# Substitutions in an antibody Fv against Glaciecola tRNA 2-thiouridine synthesizing protein B

Target sequence: MLIVFLGSEYQSIPSILPKVEIDKPHAVIIAQHGVYQLNNILQELDDRHDIVIHALKRDLQAAGLLANFAEHDRVNIIDFEEFVRLSTQHSPCITLQ

Starting Fv: VH: QVQLKQSDAELVKPGASVKISCKASGYTSSNPDIHWVKQKPEQGLDWIGYINLKKGKTKYNEKFKDKVTLTADKSSSTASMHLNSLTSEDSAVYFCKRDLNKYEYWGQGTTLTVSS VL: DILMTQSHKFMSTSVGDRVSITCKASQDVEFWLAWYQQKPGRSPKVLIYSVTLRSTGVPDRFTGSGSGTDFTLTISNVQSEDLTDYFCQQMYSYPHTFGVGTKLELK

Here is the predicted structure of the unmutated complex.
């Protein structure tokens, strides 16, 4: 499952992911206003190492947050081309605004 | 900063048991799951299973379920793999590894030789 | 179990050439595929994860492509240090299976 998180308000990502499907990989892409919630999301997902976390570089840069996460071992910083590839290849894909 | 140090090479006789250890150091908020992989000299890699260093949760490849037992010592940050009833088919290099999304850390490998 | 097939166990190439190593999954693995390089006597090193994303420090000459069941690692401008073993691995479903590998040789 892929979750694209665009929202300015915090939401619980674990409540969306199927807990019974822990043997399957899941991914989250943090973009737009979602970058302001990245620390909260990392804390919420601290014990969910089965979830791969991506953040869109241009949105981190625009928010002045790129340096905060550039070397974070859990955040995969991706460009827009990579975002498009990931969002078209995962099933199901859910967008949270 | 993250390192995985494995125990030394082992030469053992058929029918014996062996323990291979993997000590994690430099750990921070990284993934606590330690995966184990088998590599025979002429073959690719076989995924054996994982153990969570913090919680002790395990997952095994069914192929290895009766051969392998994974244990963890949280106080020393050490995962161990126990192999029982050794045969020549168990002769291989064994790796521990840890996934950190865009990084992977591998131990140096432990060579197990089962010889009569 | 998901079978990962690398159709060529050996491939011959020359320094400066472009080579493509293929990997086929027996089931759709979406984007949950990685490529590894392994030099003799060493541990594997991840080159590519999520099909296309280069791991930190991996040169631009390594590119990954494909989706679903058919995946390719392309090495452009092959260097002498690239003449070693390459494996694919799927992380879509347990057990996380590997291809048997492709050895890239000088010729």
């Amino acid at each position: 499952m892929l979750i694209v998180f665009l929202g300015s308000e915090y939401q619980s990502i674990p409540s969306i992911l199927p807990k019974v499907e822990i043997d399957k990989p899941h991914a989250v892409i943090i973009a737009q206003h979602g970058v302001y919630q990245l620390n909260n999301i990392l804390q919420e997902l601290d014990d969910r190492h089965d979830i791969v976390i991506h953040a869109l570089k241009r949105d981190l840069q625009a928010a002045g947050l790129l340096a905060n996460f550039a070397e974070h071992d859990r955040v995969n910083i991706i460009d827009f081309e990579e975002f498009v590839r990931l969002s078209t290849q995962h099933s199901p894909c859910i967008t949270l605004q | 900063q993250v390192q995985l140090k494995q125990s030394d090479a082992e030469l053992v006789k058929p029918g014996a048991s062996v323990k291979i250890s993997c000590k994690a150091s430099g750990y921070t908020s990284s993934n606590p799951d330690i995966h184990w992989v088998k590599q025979k000299p002429e073959q690719g890699l076989d995924w054996i299973g994982y153990i969570n260093l913090k919680k002790g949760k395990t997952k095994y490849n069914e192929k290895f379920k009766d051969k392998v037992t994974l244990t963890a010592d949280k106080s020393s940050s050490t995962a161990s793999m126990h192999l029982n009833s050794l045969t020549s088919e168990d002769s291989a290099v064994y790796f521990c590894k840890r996934d950190l999304n865009k990084y992977e850390y591998w131990g140096q490998g432990t060579t197990l030789t089962v010889s009569s | 179990d998901i079978l990962m097939t690398q159709s060529h166990k050996f491939m011959s190439t020359s320094v400066g050439d472009r080579v493509s190593i293929t990997c086929k999954a027996s089931q759709d693995v979406e984007f949950w595929l990685a490529w590894y390089q392994q030099k003799p006597g060493r541990s594997p090193k991840v080159l590519i994860y999520s099909v296309t994303l280069r791991s930190t420090g991996v040169p631009d000459r390594f590119t990954g492509s494909g989706s679903g069941t058919d995946f390719t690692l392309t090495i452009s401008n092959v260097q002498s240090e690239d003449l070693t073993d390459y494996f694919c691995q799927q992380m879509y479903s347990y057990p996380h299976t590997f291809g048997v590998g492709t050895k890239l040789e000088l010729k």

Numbering is sequential along each chain. Antibody residues are marked heavy or light, and all others belong to the target. Every structure and binding outcome here was computed, not measured.

The site combined exposed charges with a patch formed by P25, H26, A27, V52 and H90. The heavy chain met D47, H49 and D73 to N76, while the light chain reached D23, K24, the patch and the helix carrying E82, R85 and L86. Each design was built on, and compared with, the best so far, called the working design.

## Light S93->E

Light S93, in CDR-L3, grazed D23. The prediction placed the substitution about level with the working design, which was kept. Glutamate formed a salt bridge with K24, perhaps too exposed to water to add much.

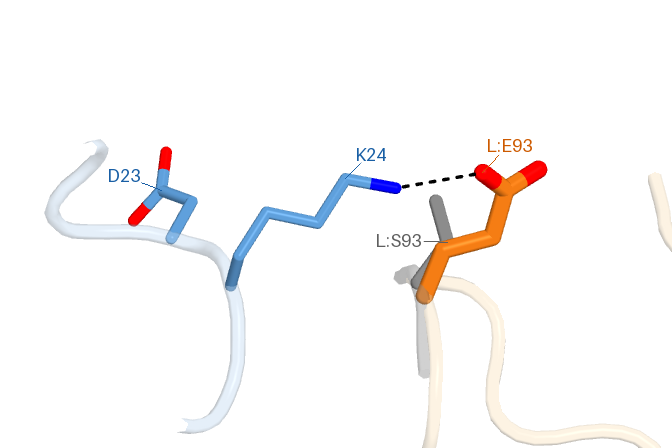
Light S93->E near D23 and K24, with the old side chain gray, the new one orange and target residues blue. Here and below, any dashes link polar atoms that lie close in one sampled model; only those that persist from model to model count as bonds in the text.

## Heavy D33->Y and light M91->Q

Heavy D33, in CDR-H1, had no steady contact, and light M91 brushed P25. In silico, the pair left affinity about unchanged and was not kept. Tyrosine hydrogen-bonded to E21 and packed against H49 without evident benefit, while glutamine stayed marginal.

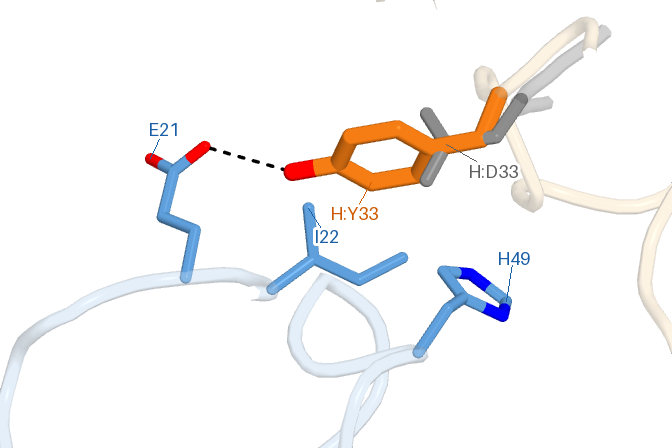
Heavy D33->Y with E21, I22 and H49.

## Heavy K102->V and light Y92->D

Heavy K102, in CDR-H3, bonded to the V75 backbone and engaged N76; light Y92 lay against K24. The modelled variant held the target about as firmly and was set aside. Valine kept N76 but lost V75, while aspartate formed a salt bridge with K24. Gains and losses may have cancelled.

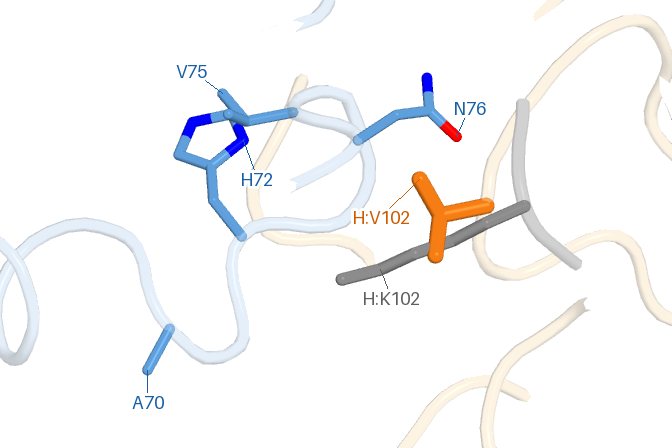
Heavy K102->V with A70, H72, V75 and N76.

## Heavy S29->L and light M91->F, Y92->W and S93->A

Light Y92 rested on K24, while the other three residues only skimmed the target. The forecast was little change in binding, so the working design stayed. Tryptophan covered both K24 and P25, but the others made little or no contact, suggesting tolerant positions at the rim.

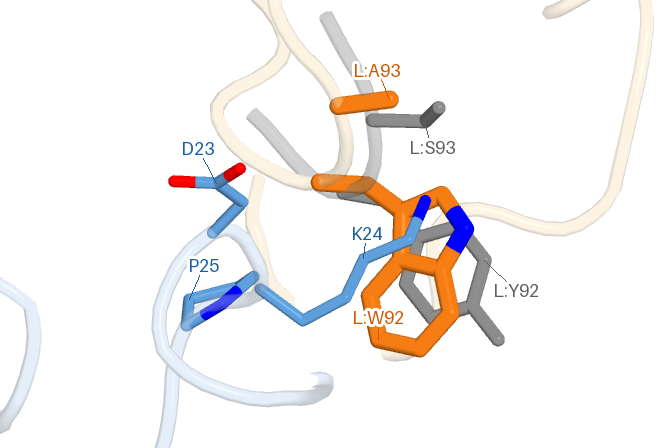
Light Y92->W and S93->A with D23, K24 and P25.

## Heavy S30->Y and light W32->I

Heavy S30 hydrogen-bonded to D73, and light W32, in CDR-L1, covered the P25 patch. This design was expected to finish far behind the working design and was dropped. No reliable binding arrangement emerged. Losing the broad indole ring was a plausible cause, although the added tyrosine could have contributed.

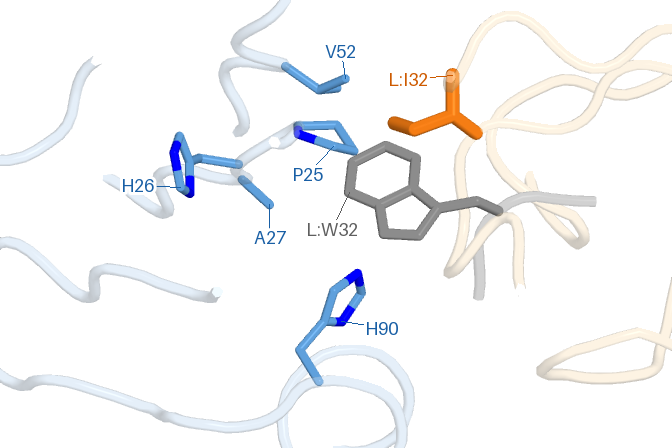
Light W32->I with P25, H26, A27, V52 and H90.

## Heavy P32->G

Heavy P32 packed against H49. The computed interface was about as stable with glycine, which was not adopted. Contact with H49 became faint, suggesting that the proline's packing mattered little.

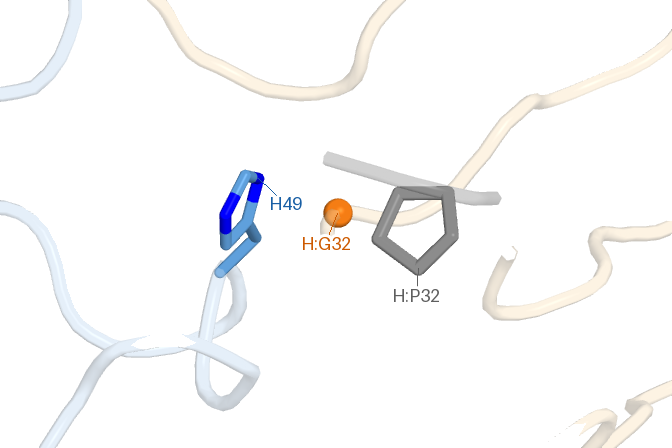
Heavy P32->G beside H49.

## Light Y49->F

Light Y49, a framework residue, packed against N76 and hydrogen-bonded to it. The prediction put phenylalanine above the working design, and it was carried forward. The ring still met N76, so the hydroxyl seemed dispensable here, though the contacts did not explain the gain.

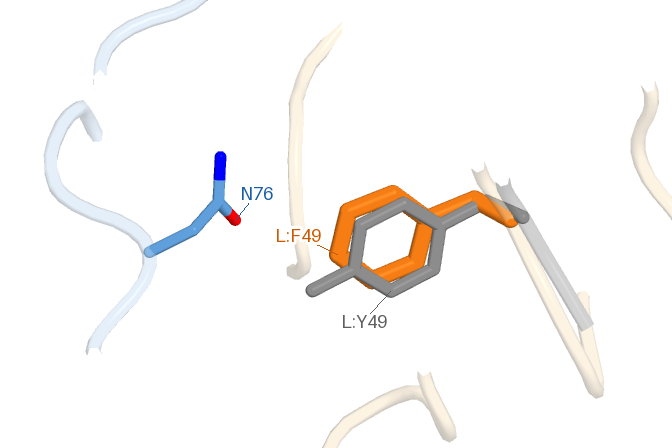
Light Y49->F beside N76.

## Heavy Y103->R and light V51->T

Heavy Y103, in CDR-H3, bonded to E71 and lay against D73; light V51 had no steady contact. In silico, the pair raised affinity, and both joined the working design. Arginine bonded to the A70 backbone and packed against E71, threonine stayed off the target, and heavy T28 gained H72. Positive charge plausibly suited this acidic loop, but neither substitution was tested alone.

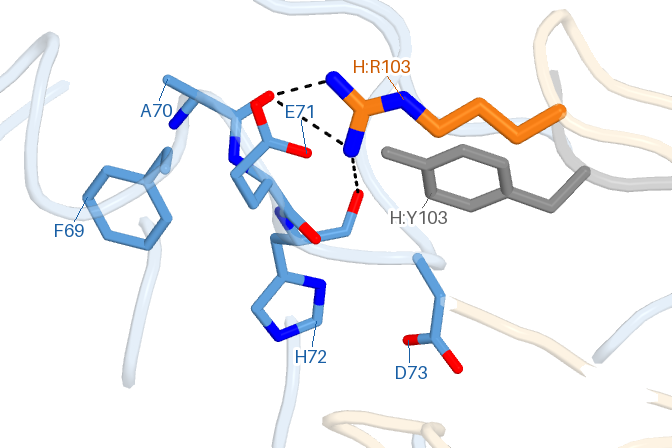
Heavy Y103->R with F69, A70, E71, H72 and D73.

## Heavy T28->A, S29->D and K102->D and light W32->Y

Heavy T28 and S29 bonded to D73, heavy K102 engaged N76 and I77, and light W32 covered its patch. The variant was predicted to hold the target far less firmly and was discarded. It had no dependable pose. Two new acids near an acidic loop, a lost hydroxyl and a smaller ring were all possible causes.

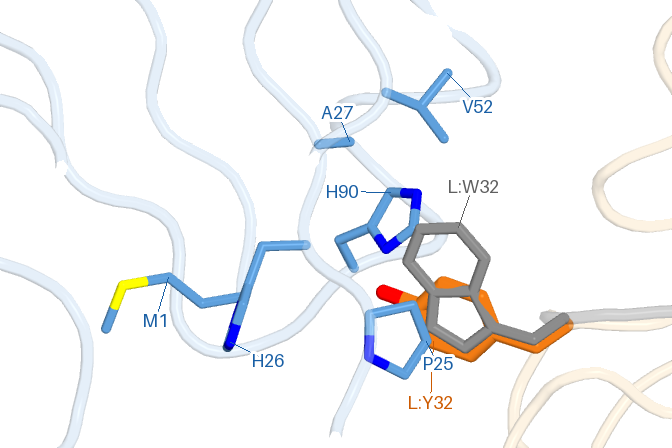
Light W32->Y, laid onto the earlier design's pose, with M1, P25, H26, A27, V52 and H90.

## Light L53->P and Y92->R

Light L53, in CDR-L2, packed against E82 and L86, and light Y92 against K24. The computed verdict was much worse binding, so neither was kept. Proline lost L86, arginine brought positive charge close to K24, and heavy T28 lost contacts. Repulsion and a distorted loop may both have contributed.

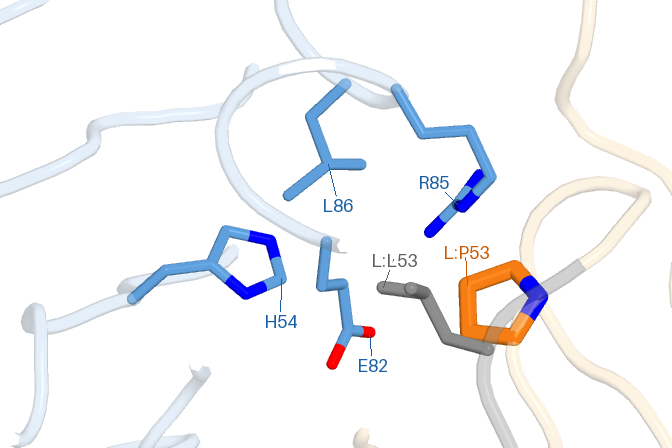
Light L53->P with H54, E82, R85 and L86.

## Heavy Y27->S and light Y94->W

Heavy Y27 brushed D73, and light Y94 rested on D23. The pair was expected to trail the working design and was rejected. Serine made no steady contact, tryptophan only grazed D23, and heavy T28 lost contacts with H72 and D73. Heavy Y27 may have supported its loop.

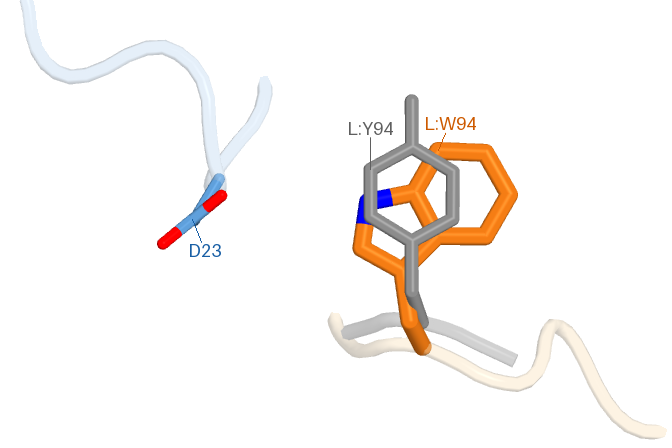
Light Y94->W beside D23.

## Heavy P32->Y and light F31->D

Heavy P32 now only skimmed H49, while light F31 packed against Q89. The modelled interface became more stable, and both substitutions were carried forward. Aspartate kept Q89 and added a salt bridge with R85 and a hydrogen bond to H90; neighbouring light E30 also bonded to H90. Tyrosine made only faint contacts, so charge matching at the helix was the likelier, though unisolated, explanation.

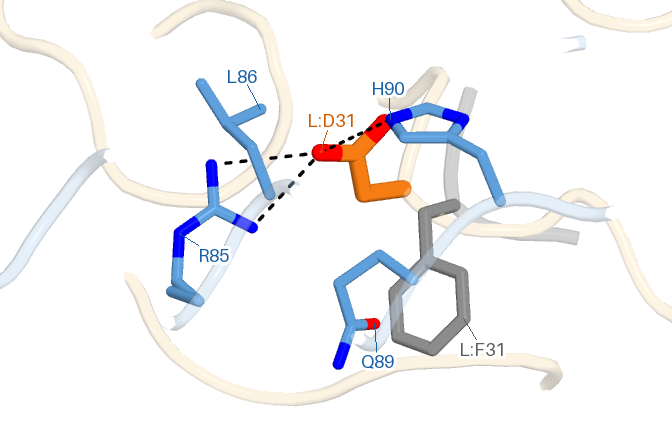
Light F31->D with R85, L86, Q89 and H90.

## Heavy S30->T

Heavy S30 no longer had a steady contact. Threonine was predicted to be about level with the working design and was not retained. It also stayed off the target, which probably explained the indifference.

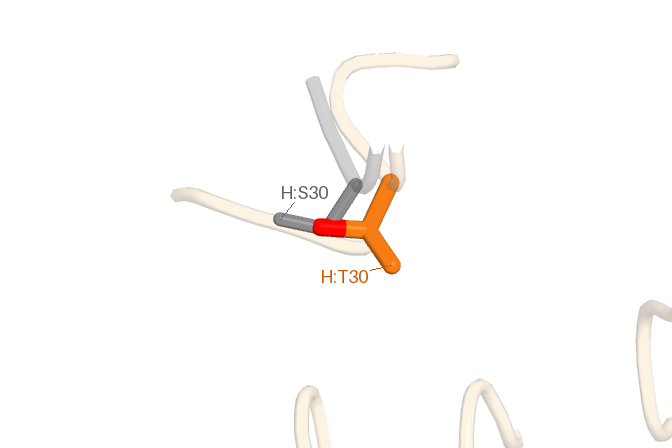
Heavy S30->T, with no target residue close enough to draw.

## Heavy K55->R and K59->V and light T51->V and Y94->H

In CDR-H2, heavy K55 and K59 formed salt bridges with D47 and D23, respectively. Light T51 brushed R85, and light Y94 lay against D23. In silico, the set lowered affinity and was dropped. The light-chain replacements kept similar contacts, but both salt bridges vanished, a plausible cause. Even arginine only grazed D47.

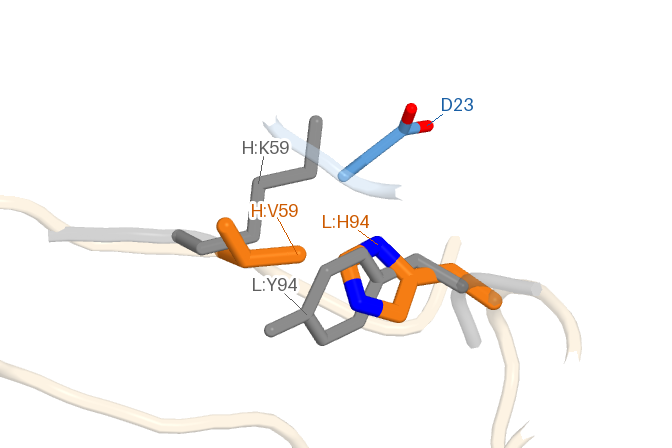
Light Y94->H and heavy K59->V near D23.

## Heavy R103->A and light Y92->R

Heavy R103 now formed a salt bridge with E71, and light Y92 rested on K24. The modelled variant held the target less firmly and was not kept. Alanine lost the bridge, while the new arginine again confronted K24. Either change in charge could have been responsible.

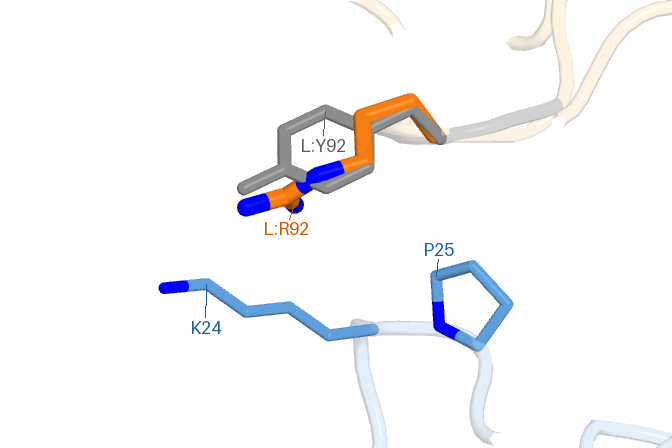
Light Y92->R with K24 and P25.

## Light W32->I

Light W32 still covered P25, H26, A27, V52 and H90. The forecast for this lone substitution was far worse binding, and tryptophan stayed. No credible pose was found. This isolated the position: a smaller, branched side chain apparently could not replace the broad ring, which may also account for the earlier losses involving it.

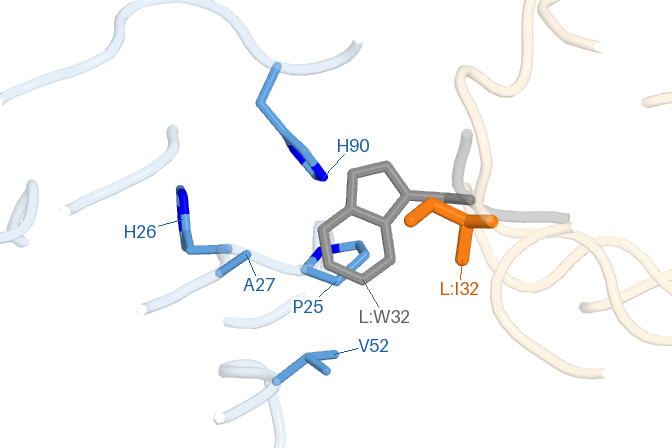
Light W32->I with P25, H26, A27, V52 and H90.

## Heavy N101->G and light D31->E

Heavy N101 skimmed V52 and N76, while light D31 engaged R85, Q89 and H90. The pair was expected to fall behind the working design and was set aside. Glutamate bonded to H54 and H90 but lost R85, glycine had no steady contact, and heavy R98 lost its salt bridge with D73. The longer acid may have fitted poorly, or glycine may have loosened CDR-H3.

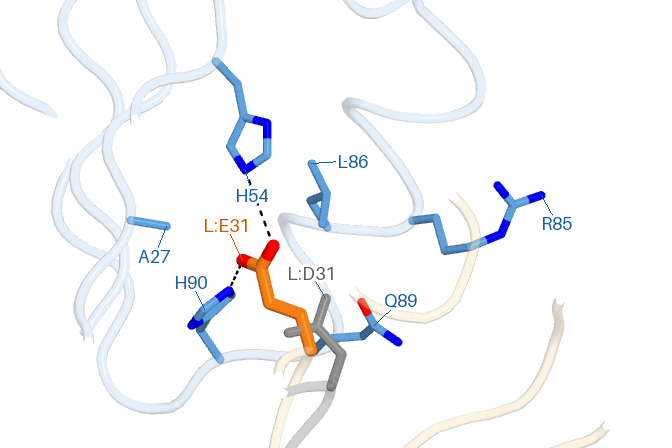
Light D31->E with A27, H54, R85, L86, Q89 and H90.

## Heavy D33->Y and N101->P and light F49->Y and S93->E

Heavy D33 now packed against H49, and heavy N101 brushed V52 and N76. Light F49 lay against N76, and light S93 bonded to K24. The computed interface was more stable, and all four were kept.

Heavy Y33 packed against H49 and bonded to the D47 backbone, light Y49 restored the N76 hydrogen bond, and light E93 formed a salt bridge with K24. Proline had no steady contact but may have stiffened CDR-H3. Designs containing heavy Y33 or light E93 had previously come out level, and light F49 had helped, so context or the proline may have mattered.

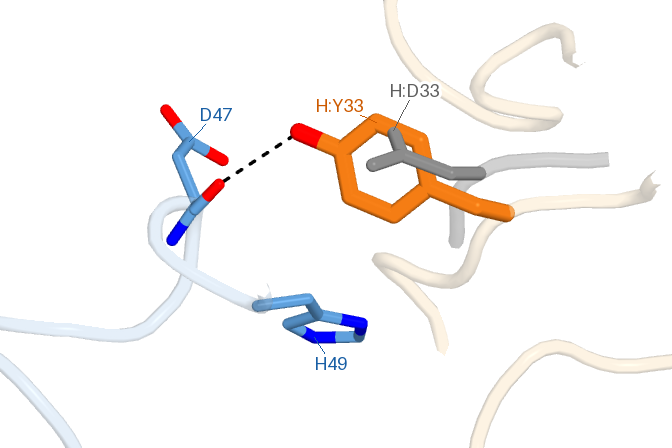
Heavy D33->Y with D47 and H49.

## The final design

That last design was the best overall, predicted to bind far better than the start and with a confidently modelled interface. It carried heavy P32->Y, D33->Y, N101->P and Y103->R, and light F31->D, V51->T and S93->E.

Final Fv: VH: QVQLKQSDAELVKPGASVKISCKASGYTSSNYYIHWVKQKPEQGLDWIGYINLKKGKTKYNEKFKDKVTLTADKSSSTASMHLNSLTSEDSAVYFCKRDLPKREYWGQGTTLTVSS VL: DILMTQSHKFMSTSVGDRVSITCKASQDVEDWLAWYQQKPGRSPKVLIYSTTLRSTGVPDRFTGSGSGTDFTLTISNVQSEDLTDYFCQQMYEYPHTFGVGTKLELK

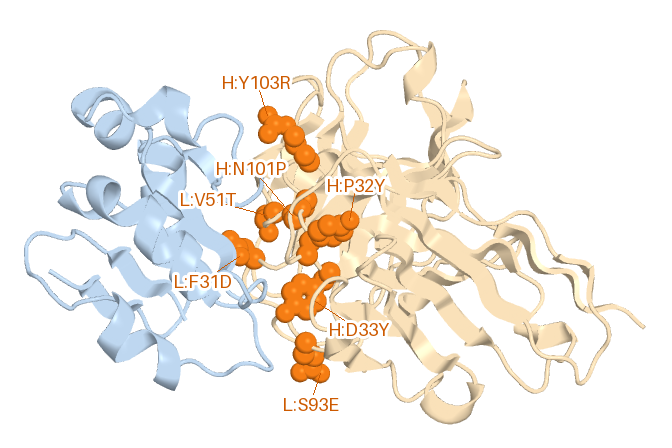
The final complex, with the target pale blue, the antibody pale orange and side chains that differ from the start as orange spheres.

## What this target wants

The predictions most clearly favored tryptophan at light 32, covering the P25 patch. Around it they favored complementary charges, with evidence mostly from combined substitutions: a short acid at light 31 for R85 and H90, arginines at heavy 98 and 103 for E71 and D73, and lysine at heavy 55 for D47. Glutamate at light 93 paired with K24, though alone it made no predicted difference. Aromatic rings suited light 49 against N76 and heavy 33 against H49.

The predictions argued against shrinking light W32. More tentatively, they disfavored positive charge at light 92, proline at light 53, replacing light Y94, and giving up the salt bridges of CDR-H2 or heavy R103.